# Reading a nanobody interface with SoxZ

Our starting design was a nanobody modelled against the strands of SoxZ, a thiosulfate oxidation carrier complex protein from Alphaproteobacteria.

Target sequence: MTTIRLSVPDTAERDEIIQIRAMIQHDMESGFRVGARGEFLPRDIITRFECFYNGDQVFAADFHPGVAANPFLEFHVRATDSGSFEFVWTDQHGEVWTDTASIQVS

Starting nanobody: QVQLQESGGGLVQPGGSLRLSCAASGFSIPNTSLSWVRQAPGEGREWVSSIMSSGSDSYYDDSVKGRFTIARDNVKNTLYLLMDSLKSDDTAVYYCTTFRNDRPLGEYQRVWGQGTQVTVSS

A model of the two together, with the target as the first chain:
């Protein structure tokens, strides 16, 4: 089961720089490992992450086969208006997982 | 054909209730978060509420907290907004939106519904 873990402040003052942390539980199977019977394990990785704040992209990252399991991202955003963040992960097969968090800005 | 279709809007008196629905067709919602956004005439979009893909957590703007309830039915591919204690300030077109969980190229797209009008007046 793919699980997304997010850390987003519940509140911020207008124009405050906030820290966002985002992680997806994923094995990130590189395609270079060998199984118990000598076979190569098929590659299965997340390839892209994006974060949207009230519909506007505020961060993006690409992942490659060398990235470790449970990829973790930390970045900063200027909190302008109350609203939502959307977090989007895409794997090499085109499968997408998304989740959300909210913030109240005063 | 990928579509979100809202329904359930209407004219209601202050203090009344409405239940909005947003049906997704042409794509599947179980892996995605879903949101309601509203827009009053001459104003920008205002985020109303969001729900996690699992349905485990829901988020609300302070202006609707305690009055609105967001819910999802992944089997029916449908998002809901139960609106109680409606006020004139809630008058707006309500849109649902999500990211399309679609293949083949690893591309995603934000999908918007066409909107449903909610009018709160005596």
């Amino acid at each position: 089961m793919t699980t997304i873990r997010l850390s987003v402040p519940d509140t911020a003052e207008r124009d405050e720089i906030i820290q966002i942390r985002a992680m997806i539980q994923h094995d990130m199977e590189s395609g270079f490992r060998v199984g118990a019977r000598g076979e190569f394990l098929p590659r299965d990785i997340i390839t892209r992450f994006e974060c949207f704040y009230n519909g506007d992209q505020v961060f993006a990252a690409d992942f490659h086969p060398g990235v470790a399991a449970n990829p973790f991202l930390e970045f900063h955003v200027r909190a302008t208006d109350s609203g939502s963040f959307e977090f989007v992960w895409t794997d090499q097969h085109g499968e997408v997982w998304t989740d959300t968090a909210s913030i109240q800005v005063s | 054909q990928v579509q979100l279709q809202e329904s359930g809007g209407g004219l209601v008196q202050p203090g009344g209730s409405l239940r909005l629905s947003c049906a997704a067709s042409g794509f599947s919602i179980p892996n995605t978060s879903l949101s309601w956004v509203r827009q009053a005439p001459g104003e920008g979009r205002e985020w109303v509420s969001s729900i996690m893909s699992s349905g485990s957590d829901s988020y609300y703007d302070d202006s609707v907290k305690g009055r609105f309830t967001i819910a999802r039915d992944n089997v029916k591919n449908t998002l809901y907004l139960l609106m109680d204690s409606l006020k004139s300030d809630d008058t707006a077109v309500y849109y649902c939106t999500t990211f399309r969980n679609d293949r083949p190229l690893g591309e995603y797209q934000r999908v918007w519904g066409q909107g449903t009008q909610v009018t709160v007046s005596s």

Numbering runs sequentially along each chain, without an antibody scheme. All structures and binding effects here were computed, and confirming them would take experiments.

In CDR1, N31 and S33 paired their backbones with that of target T98. CDR2 lay along target D99 through S102, with framework W47 alongside. In CDR3, F99 and Y108 covered target F52 and V88, while R110 formed a salt bridge with target E86. Each variant was built on, and compared with, the best design so far, which we will call the parent.

## 1. S50→G + Y108→V

The double substitution S50→G + Y108→V outperformed the starting design in silico and became the parent. In CDR2, S50 had rested against target T100, which glycine hardly reached. Y108 had hydrogen-bonded to target E50 and touched F52 and V88; valine kept only V88. Framework Y60 and D62 also lost backbone hydrogen bonds to target Q104. These losses did not explain the gain, and neither substitution was tested alone.

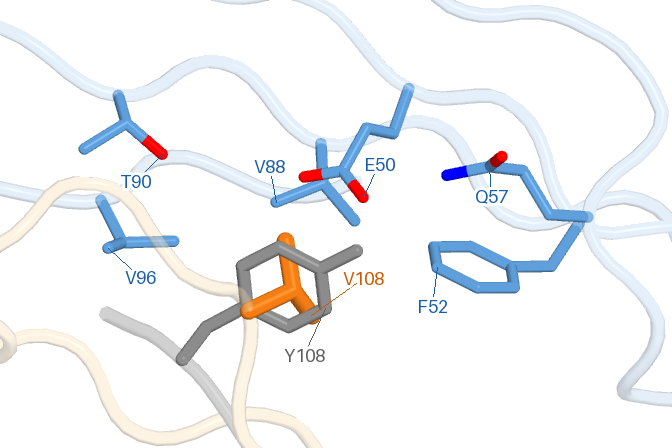
Y108→V, with the old side chain gray, the new one orange, and target residues including E50, F52 and V88 blue. Here and below, any dashes link polar atoms that lie close in one sampled model; the discussion ignores those that don't recur across predictions.

## 2. T32→Y

T32→Y in CDR1 was computed to be strongly unfavorable. Threonine had only grazed target T98, and with tyrosine the nanobody could not be placed reliably. Perhaps the loops, as arranged in this parent, did not accommodate the ring.

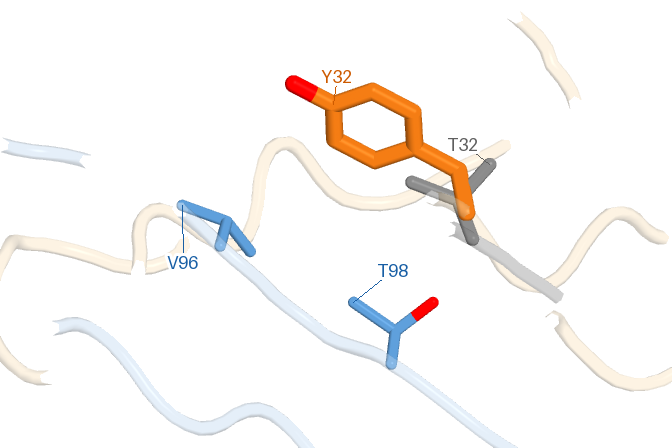
T32→Y laid onto the parent's pose, beside target V96 and T98.

## 3. Y59→L

With Y59→L, the design underperformed badly in silico. This CDR2 tyrosine had lain across target T100, A101 and S102, whereas the leucine variant had no dependable binding mode. A shorter, branched side chain may cover that stretch less well than a flat ring.

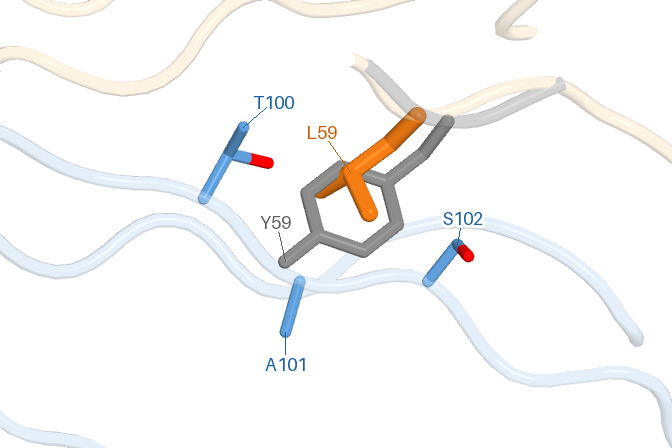
Y59→L beside target T100, A101 and S102.

## 4. S33→H

S33→H was expected to hurt severely. Serine had hydrogen-bonded to target T98 through both backbone and side chain while nestling against D99 and T100. Histidine left the complex uncertain, plausibly because its bulk interfered with the close approach of the two backbones.

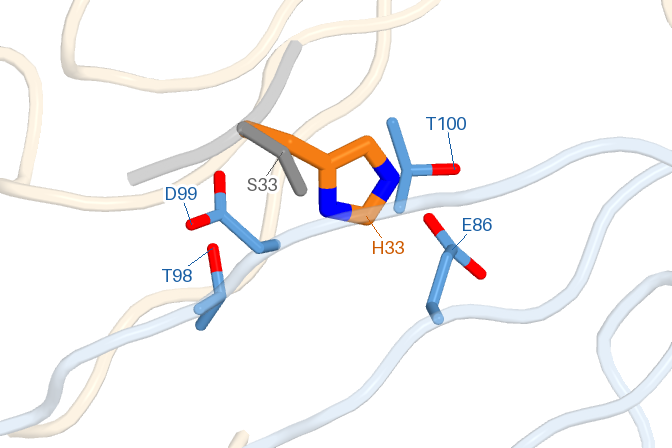
S33→H overlaid on the parent's pose, with target E86, T98, D99 and T100.

## 5. N31→D + M52→V

Together, N31→D + M52→V were computed to be highly unfavorable. N31 had hydrogen-bonded to target E95 and leaned on W97, while M52 in CDR2 had touched target D99. No convincing arrangement emerged, and this variant alone could not separate the added charge from the altered packing.

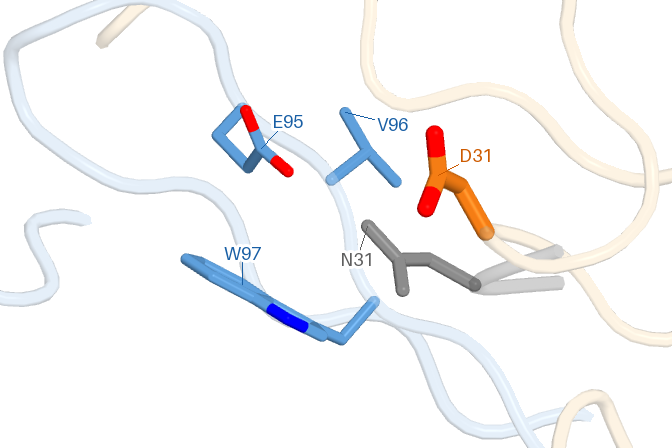
N31→D from the double substitution, laid onto the parent's pose near target E95, V96 and W97.

## 6. M52→H

M52→H underperformed the parent in silico by a wide margin. Flexible methionine had fitted against target D99, but with histidine the nanobody's placement became doubtful. A rigid ring may have been hard to accommodate so near the target strand.

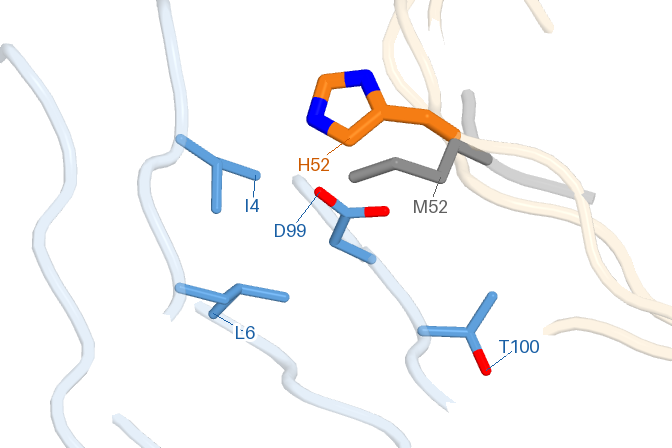
M52→H with target I4, L6, D99 and T100.

## 7. Y59→Q

The substitution Y59→Q was expected to hurt greatly. No trustworthy contacts replaced those of tyrosine with target T100 through S102. Since polar glutamine and nonpolar leucine both fared poorly, the broad aromatic face was probably what mattered.

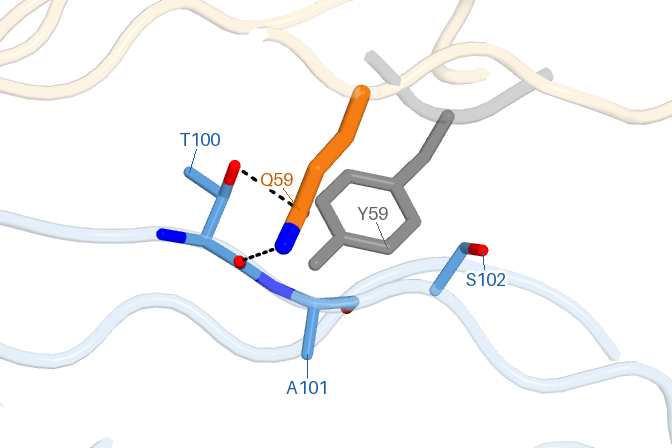
Y59→Q alongside target T100, A101 and S102.

## 8. N31→D

On its own, N31→D was computed to be very unfavorable, leaving no reliable complex. Asparagine could donate a hydrogen bond to target E95; aspartate would instead bring like charges together, a likely source of the penalty. This substitution could therefore account for variant 5, leaving the effect of M52→V unknown.

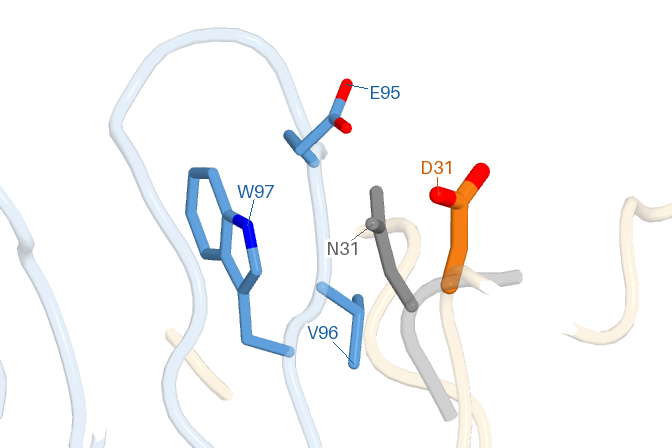
N31→D alone, overlaid on the parent's pose with target E95, V96 and W97.

## 9. S35→R

S35→R in CDR1 sharply underperformed in silico. Serine had only brushed target E86. Although arginine could in principle pair with that acid, the variant found no clear placement, suggesting too little room for so long a side chain.

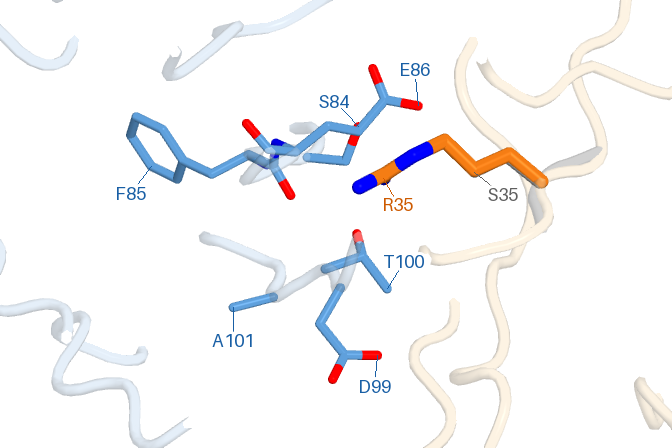
S35→R laid onto the parent's pose, near target S84, E86 and T100.

## 10. M52→S

M52→S was expected to help, and it was carried forward. Serine made only glancing contact with target D99, where methionine had packed, but binder S33 gained a hydrogen bond to the D99 backbone. Removing bulk may have let CDR1 settle against the strand, a reading consistent with the poor result for histidine at position 52.

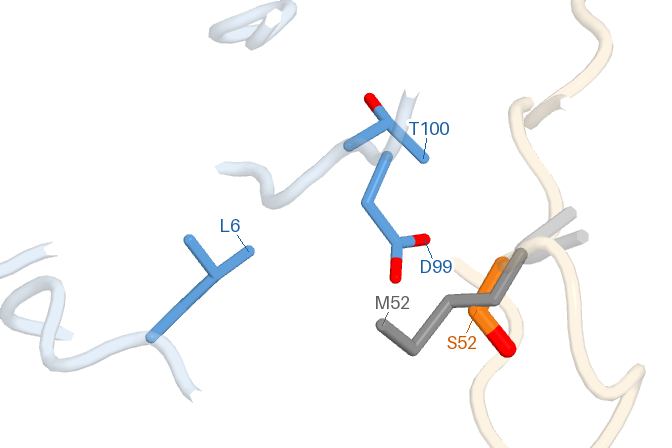
M52→S near target L6, D99 and T100.

## 11. P30→S

P30→S was computed to be favorable and joined the parent. Neither residue at this CDR1 position touched the target consistently, so contacts offered no explanation. Releasing proline's backbone constraint might have eased the loop's fit.

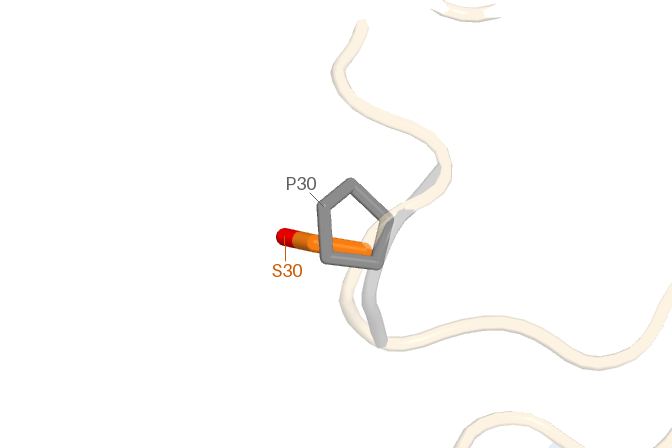
P30→S, with no target residue close enough to be drawn.

## 12. S33→D

The S33→D variant was expected to hurt binding substantially. By now, serine hydrogen-bonded to both target T98 and the backbone of D99. Aspartate gave no credible complex, probably because it put a larger, negatively charged group into a snug site beside an acidic residue.

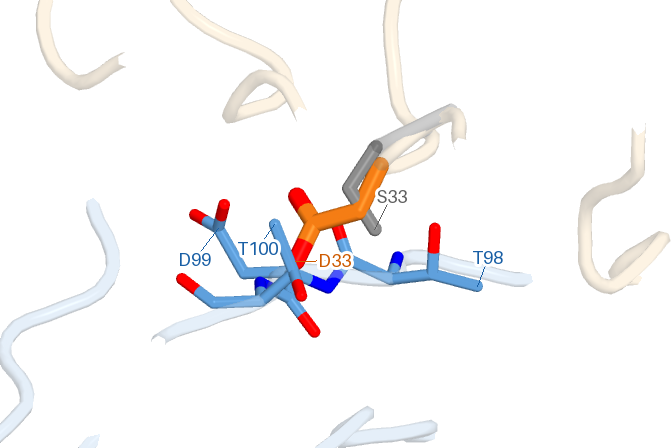
S33→D overlaid on the parent's pose, against target T98, D99 and T100.

## 13. N101→Y

With N101→Y in CDR3, the design outperformed its parent in silico and replaced it. Asparagine had hydrogen-bonded to the backbone of target G94. Tyrosine gave up that bond but spread across target T90, G94 and V96. Binder T32 and F99 also gained contact with target T98, and binder R103 hydrogen-bonded to the backbone of target H93. The broader coverage apparently outweighed the lost bond.

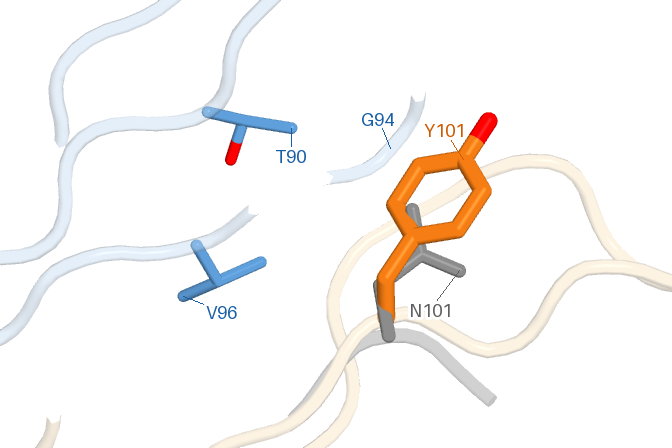
N101→Y beside target T90, G94 and V96.

## 14. S33→Y + T98→L

Combining S33→Y + T98→L was computed to be strongly unfavorable, and the binding mode became uncertain. The nanobody's own T98, in CDR3, had scarcely met target T98, whereas S33 had held a network of hydrogen bonds. Earlier results made crowding at position 33 the likelier cause, although leucine's effect was not isolated.

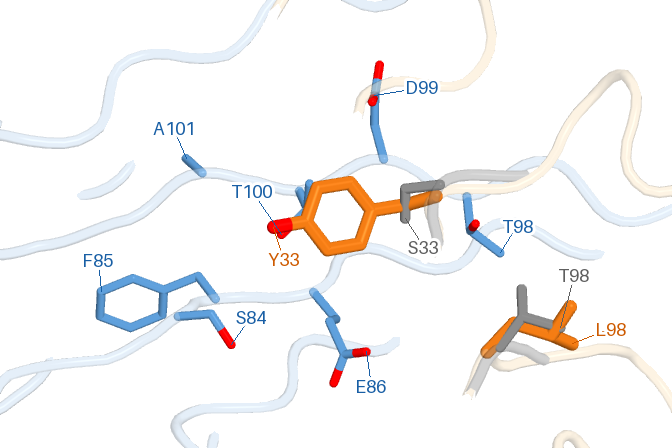
S33→Y + T98→L laid onto the parent's pose, with target residues including E86, T98, D99 and T100.

## 15. S53→D + Y101→W

The pair S53→D + Y101→W underperformed in silico and was set aside. In CDR2, S53 had made a backbone hydrogen bond to target D99; aspartate lost it and merely skimmed target T98. Tryptophan touched the same target residues as tyrosine, but binder R103 lost its bond to target H93. Repulsion from target D99, a shift in CDR3, or both could have been responsible.

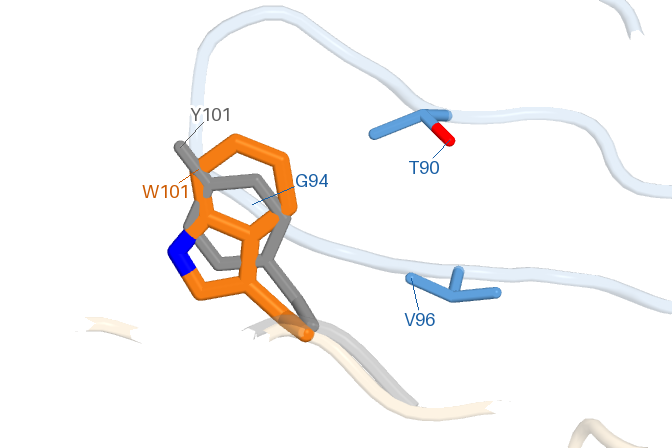
Y101→W with target T90, G94 and V96.

## 16. T32→Y

Applied to the current parent, T32→Y was computed to be favorable and was kept. Threonine had contacted target T98, while tyrosine reached V96 as well, although binder F99 lost its packing against target T98 and binder D62 against target Q104. The same substitution had fared very poorly in variant 2. Since then, M52→S, P30→S and N101→Y had entered the parent, and one or more may have repositioned the loops to admit the ring.

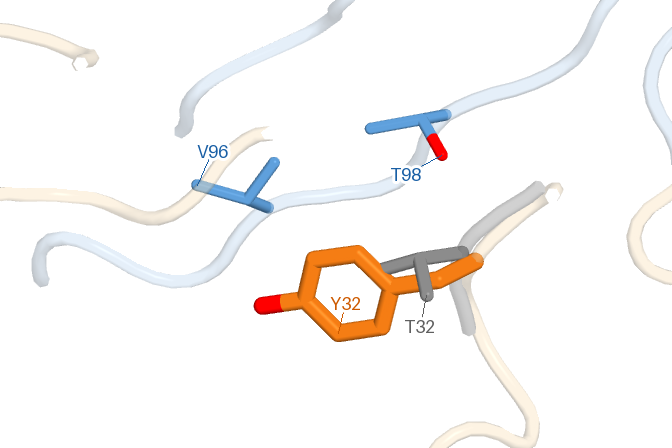
T32→Y beside target V96 and T98.

## What SoxZ wants from a binder

Variant 16 was the best overall, carrying P30→S + T32→Y + S50→G + M52→S + N101→Y + Y108→V. It far outperformed the start in silico, with a confidently predicted interface.

Final nanobody: QVQLQESGGGLVQPGGSLRLSCAASGFSISNYSLSWVRQAPGEGREWVSGISSSGSDSYYDDSVKGRFTIARDNVKNTLYLLMDSLKSDDTAVYYCTTFRYDRPLGEVQRVWGQGTQVTVSS

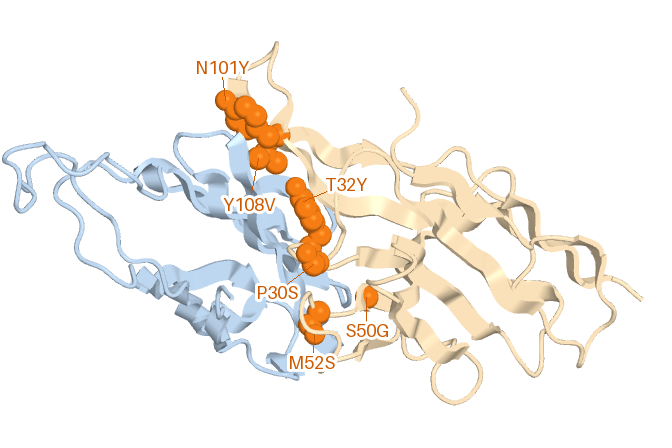
The final complex, with the target pale blue, the nanobody pale orange, and side chains that differ from the start as orange spheres.

The predictions favored a CDR1 that paired its backbone with target T98, using a neutral asparagine at binder position 31 and a small serine at 33. Around that anchor, they favored tyrosines: Y59 along target T100 through S102, Y101 over target T90 and G94, and, only in the later background, Y32 on target V96 and T98. Serine was preferred at binder positions 30 and 52, while G50 and V108 were supported only as a pair.

Binder W47 against target G83, S84 and S102, binder F99 on target F52 and V88, and the salt bridge from binder R110 to target E86 completed the core of the modelled interface, though none of these positions was varied.

The predictions disfavored bulky replacements at binder positions 33, 35 and 52, loss of the ring at 59, and negative charge at 31 or 33, near target E95 and D99. They also suggested judging each side chain together with its neighbors, since a substitution that was costly in one parent was favorable in another.